The target is a YCII-related domain-containing protein from Propionibacteriales, possibly a single domain of it: MQFLISVMGDETGTATPEELAATAEFNQRLEAAGQFVFVDGLAAPSTATVVDARGEAPVITDGPFLETKEYLAGFWIIEAPDRETALRLAAEGSKACNGVVEVRPFQTL

The starting binder is a 113-residue nanobody (VHH): DVQLVESGGGLVQPGGSLRLSCAASESISGIEYLAWYRQGPGEQRELVAVINSEGDTYYADSVKGRFTISRDNAKNMVYLLMSNLRPEDTAVYYCNRGYPRPWGQGTQVTVSS

The two are predicted to dock like this:
């Protein structure tokens, strides 16, 4: 099963080098265990653009969809056999990046 | 994705110095962190050093005080200056973003008399 682990960030700025090192080591453990699918960090919300083309013409707005104090800063996509395993992995990721994470399963086909 | 190519390895005597280079295929100015790893004979790959976009650094205890990571965003380069080298520093050295991405070929560092 695949799960999205979303990292919630705020305007406190760049991750410390210690947090980056812990995250790198966690990513290596995921890879070694066959649990790694993808990971990346996102650029600041100020780089976002909202596009709504549901109407007659596209509406394009600079900035994030919602202006919030906390926002999606990065994510993992992991492979885990069940929800309990995914939560254990998410707890490791949360400690490593020193951030709050949200765990969501991908839609089952 | 940014391609990273390692170079600058070689044979060096104990106590010697060596500077490794990591050439990026694209701009690195927007990359939050870059790192050096190494893999010794029969060992797992280990993190050696990290540099974030602010220039703050982290070092593994085994290399702290002897190695210096740096980045030159204008040249799209990451460096690892290794000083006071020891036989246990013998490894293939890799540059990466700290995320598991396709690893390069690495550059061999051999510390031997």

Residues are numbered sequentially along each chain, not by an antibody scheme. The site combines a helical stretch of the target, including P17, L20, A21, N27 and Q28, with loop residue F36 and a strand carrying V39 and D40. The nanobody's CDR1, CDR2 and framework lie against the helix, while CDR3 reaches the strand. All structures and binding effects here are predictions, and nothing has been measured.

## Design 1: T57F+G98W

In the starting binder, T57 in CDR2 grazes target P17, and G98 in CDR3 grazes target A24 and N27. With both substitutions, computed binding goes up, and this design becomes the parent.

F57 rests on target T16, P17 and L20. W98 covers target L20 and T23 and hydrogen-bonds to the L20 backbone. The pose shifts, letting framework R45 bond with target Q28 and E31. Burying more of the helix probably helps, though neither substitution is isolated.

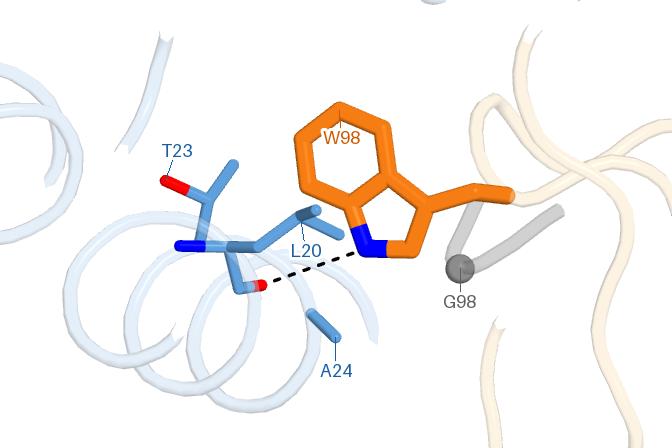
G98W beside target L20, T23 and A24, with the old side chain gray, the new one orange and target residues blue. The close-ups each come from a single predicted structure, whose polar contacts are dashed; the text goes by what most predictions agree on, which may be fewer bonds.

## Design 2: D56G

D56 in CDR2 has no persistent target contact in this parent. The glycine version scores about level with it and is not kept. G56 makes no lasting contact either, suggesting that the carboxylate contributes little here.

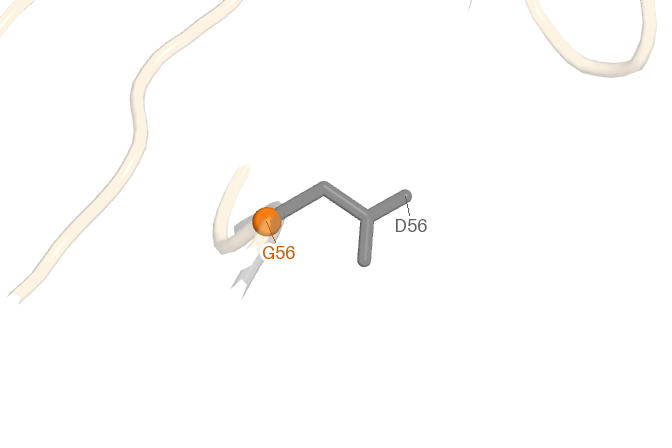
D56G, with no target residue near enough to draw.

## Design 3: Y99Q

Y99 in CDR3 lies across target strand residues V39, D40 and G41. Glutamine scores far below the parent.

Q99 still reaches V39 and D40 but not G41, and binder F57 loses target P17 and L20. A polar amide is probably a poor replacement for a ring against the nonpolar V39 side chain.

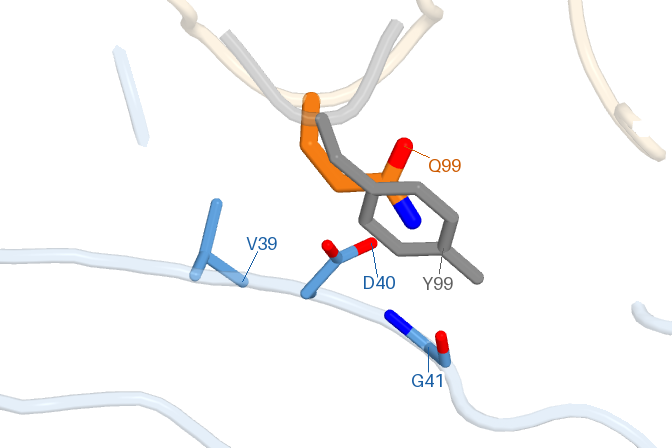
Y99Q beside target V39, D40 and G41.

## Design 4: F57I+Y99L

Two aromatics become aliphatic: F57, which touches target T16, P17 and L20, and Y99, which touches target V39, D40 and G41. The pair comes out ahead in the prediction and is the new parent.

I57 has no stable contact, while binder Y58 picks up target L20. L99 meets target V39 and D40, just as Q99 does, so hydrophobic character may matter more than reaching G41. Either substitution could account for the gain.

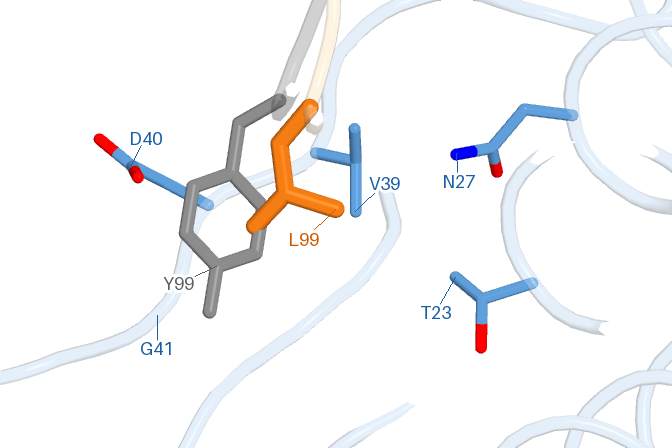
Y99L among target T23, N27, V39, D40 and G41.

## Design 5: Y33S+W98R

Y33 in CDR1 leans on target L20. Binder W98 contacts target A15, L20 and T23 and bonds to the L20 backbone. This design underperforms in silico and is dropped.

S33 only brushes L20. R98 lies against target L20 and A24 and forms hydrogen bonds with T23 and N27. These polar links may not repay the loss of the broad indole face, although Y33S could also contribute.

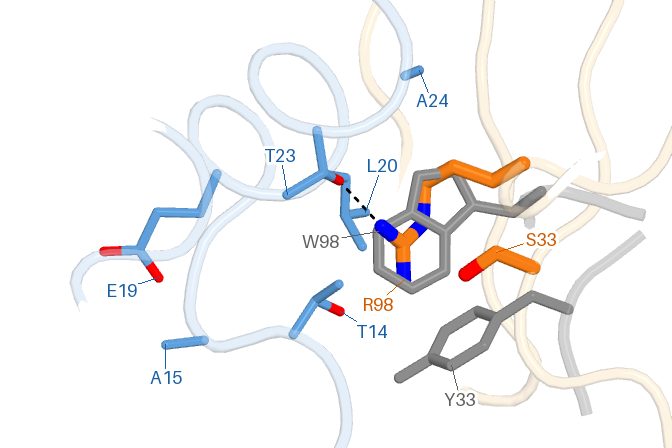
Y33S+W98R near target A15, L20, T23 and A24.

## Design 6: Y33F+W98G

Y33, against target L20, loses its hydroxyl, and W98, against target A15, L20 and T23, loses its whole side chain. Computed binding goes down sharply, so the parent stays.

F33 touches target L20 and A24, while G98 offers only a backbone hydrogen bond to target N27. The binder shifts and its R45 lets go of target Q28. Removing the indole is the more drastic change and the likelier cause.

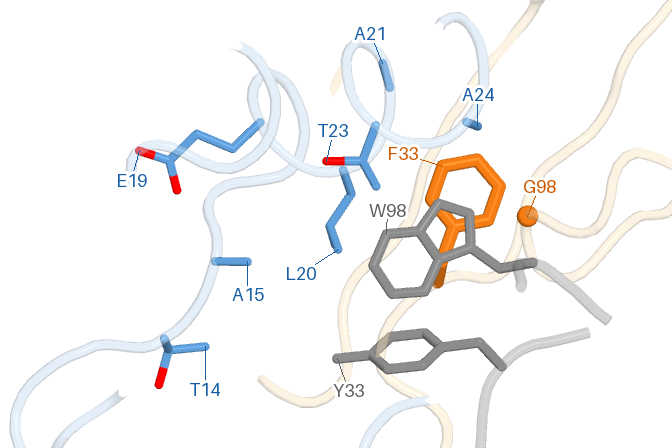
Y33F+W98G near target A15, L20, A21, T23 and A24.

## Design 7: Y33F+P100G

Y33 contacts target L20, and P100 in CDR3 sits against target F36. The design falls far behind the parent in the prediction.

No reliable pose emerges, so contacts cannot explain the result. Glycine may loosen a loop that proline holds in shape, but Y33F, present in this large loss and the previous one, may share the blame.

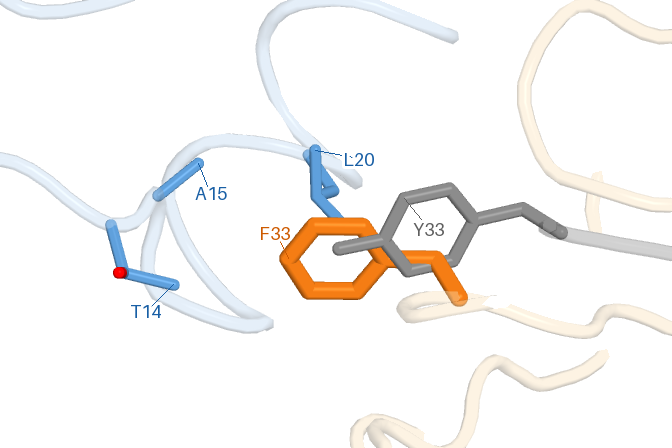
Y33F with target T14, A15 and L20.

## Design 8: Y33G

This substitution removes the CDR1 ring that rests on target L20. It outperforms the parent in silico and is carried forward.

G33 hardly reaches L20, but neighbouring binder E32 now lies against it and hydrogen-bonds to the target A15 backbone. Framework Q44 gains target A32, while binder W98 loses its bond to the L20 backbone. The extra room or backbone freedom plausibly lets CDR1 settle against the target.

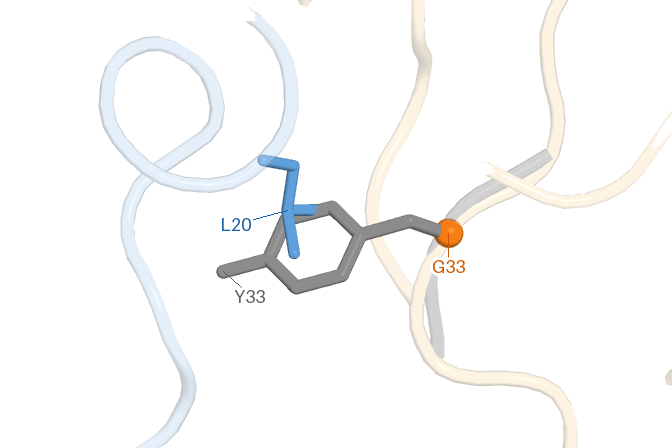
Y33G beside target L20, with the old binder laid onto the new pose.

## Design 9: R101K

R101 in CDR3 forms a salt bridge with target D40. Lysine scores below the parent, and arginine stays.

K101 keeps the bridge, so the contacts do not explain the drop. Arginine's flat guanidinium group may simply pair better with this carboxylate.

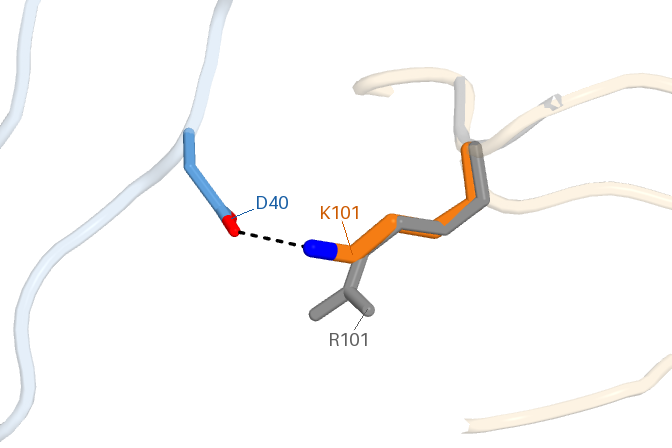
R101K beside target D40.

## Design 10: D56N+W98P

In the current parent, D56 touches target P17, while W98 covers target L20 and T23 and makes a backbone hydrogen bond to N27. Computed binding goes down, and neither substitution is kept.

N56 retains P17, but P98 contacts only L20, and framework Y37 loses target A24 and Q28. Proline has neither the indole's surface nor a backbone NH to donate, making it the stronger suspect.

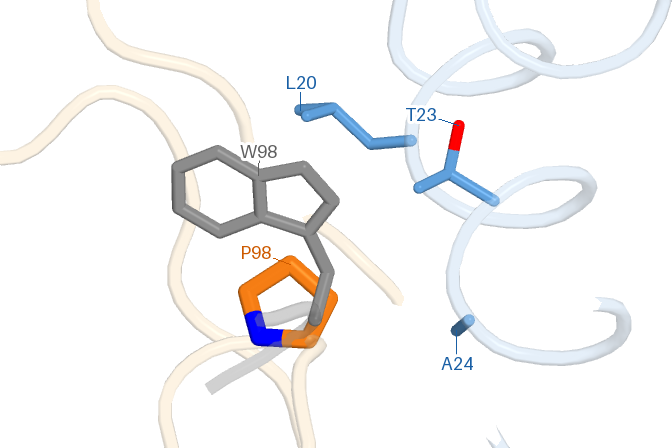
W98P beside target L20, T23 and A24.

## Design 11: E32K+E54D

E32 in CDR1 bonds to the target A15 backbone and touches L20, while E54 in CDR2 skims target T14. The prediction is essentially unchanged, and the parent stands.

K32 only grazes L20, and D54 has no regular partner. The E32 contacts thus appear dispensable, which cautions against crediting them for the Y33G gain.

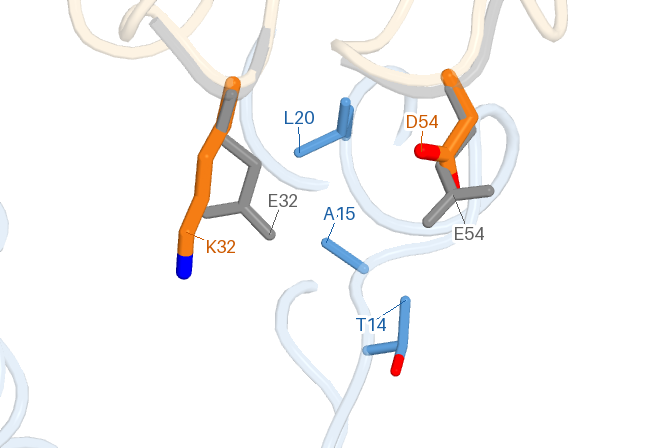
E32K+E54D near target T14, A15 and L20.

## Design 12: N52F+I57V

In CDR2, N52 hydrogen-bonds to the target A15 backbone and I57 brushes target P17. This pair comes out behind the parent in the prediction.

F52 trades the bond for contact with target L20, and V57 makes no lasting contact. Binder E32 loses both A15 and L20. A bulky ring may crowd this end of the helix where a small polar group fits, though I57V is not separately tested.

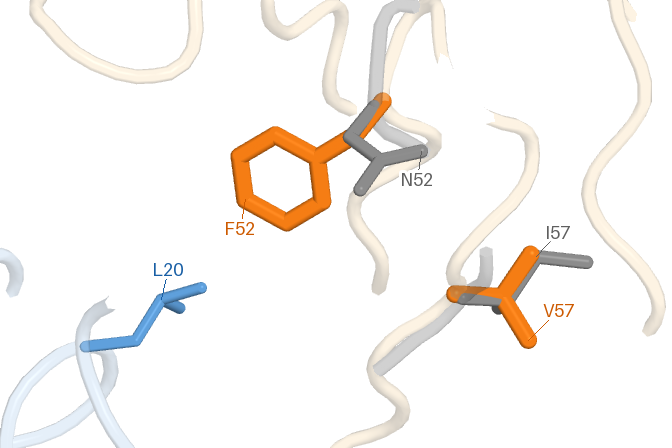
N52F+I57V near target L20, with the old binder overlaid on the new pose.

## Design 13: I57N+R97D

I57 lies at the edge of target P17, and R97 in CDR3 forms a salt bridge with target D40. The design underperforms the parent in silico.

N57 remains marginal, D97 has no stable target partner, and binder W98 loses its backbone bond to target N27. Replacing a positive charge with a negative one near D40 is the likely cost.

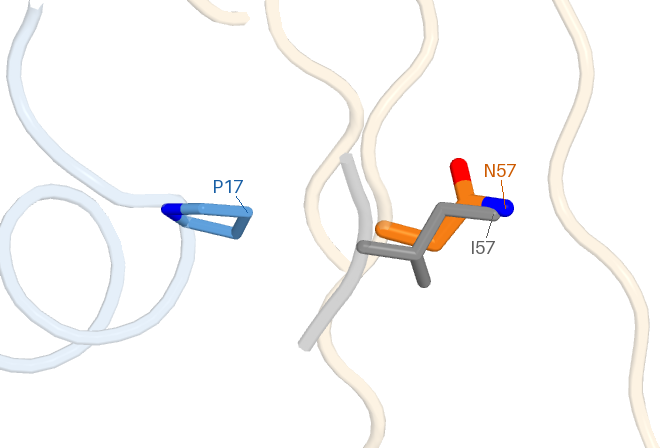
I57N beside target P17.

## Design 14: G33A+Y58T

G33 scarcely meets target L20, while Y58 in CDR2 spans target P17, E18 and A21. Together the substitutions score below the parent.

T58 keeps P17 and A21 and bonds to the P17 backbone. A33 now presses on target L20, and binder E32 loses its contacts. Even a methyl group may disturb the CDR1 fit that glycine allows, but threonine's share is unknown.

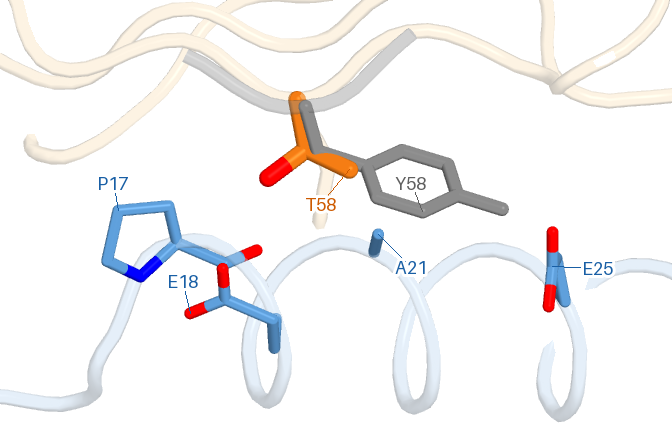
Y58T beside target P17, E18, A21 and E25.

## Design 15: Y58N

Here Y58, lying over target P17, E18 and A21, changes alone. Computed binding holds roughly steady, and the parent is retained.

N58 still touches P17 and A21. The ring and its E18 contact seem to add little, which tentatively points to G33A in the previous design.

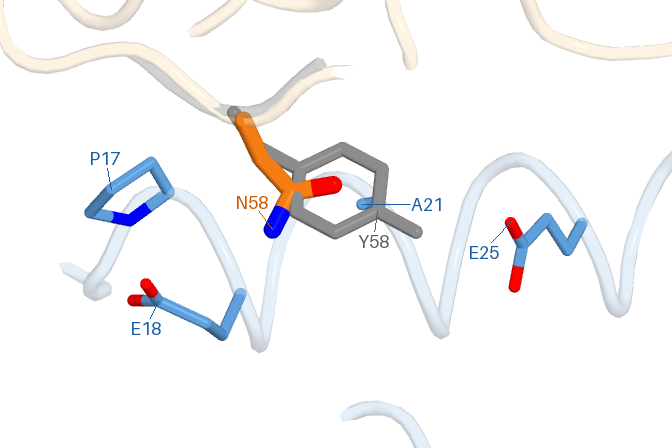
Y58N beside target P17, E18, A21 and E25.

## Design 16: Y58M+L99N

Y58 contacts target P17, E18 and A21, and L99 contacts target V39 and D40. The design scores far below the parent.

M58 preserves the tyrosine's contacts. N99 keeps those of leucine and adds a hydrogen bond to D40, but framework contacts with target A24, Q28 and A32 are lost. Given Y99Q, an amide against V39 is the probable cause.

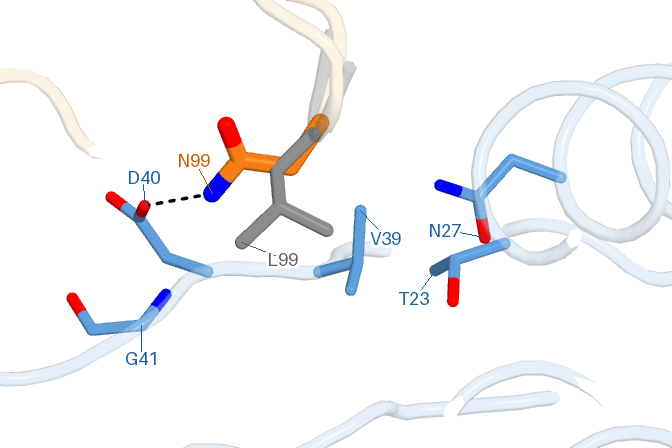
L99N among target T23, N27, V39, D40 and G41.

## The resulting binder

The best design overall is design 8, which carries Y33G+T57I+G98W+Y99L. It scores far above the starting binder, with a confidently predicted interface.

Its sequence is: DVQLVESGGGLVQPGGSLRLSCAASESISGIEGLAWYRQGPGEQRELVAVINSEGDIYYADSVKGRFTISRDNAKNMVYLLMSNLRPEDTAVYYCNRWLPRPWGQGTQVTVSS

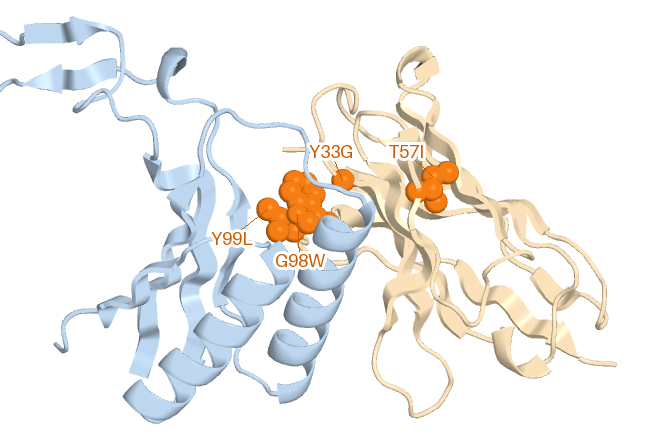
The final complex, with the target pale blue, the binder pale orange and side chains that differ from the start as orange spheres.

## What this target wants

The predictions favor a CDR3 that spans the target's helix and strand with hydrophobic side chains flanked by arginines. Binder W98 covers target L20 and T23, and every design replacing it does worse, though always alongside another substitution. Position 99 suits a nonpolar residue such as leucine against target V39. Binder P100 meets target F36, while R97 and R101 pair with target D40.

Along the helix, the predictions favor glycine at binder position 33 and probably a small hydrogen-bonding residue at 52. Framework Y37, R45, L47 and W103 also contact the helix but are never varied. Binder positions 32, 54, 56, 57 and 58 appear more tolerant.

On this computed evidence, the binder changes to avoid are polar amides at 99, lysine at 101 and, less certainly, an acid at 97, glycine at 100, a bulky ring at 52 and loss of the tryptophan at 98.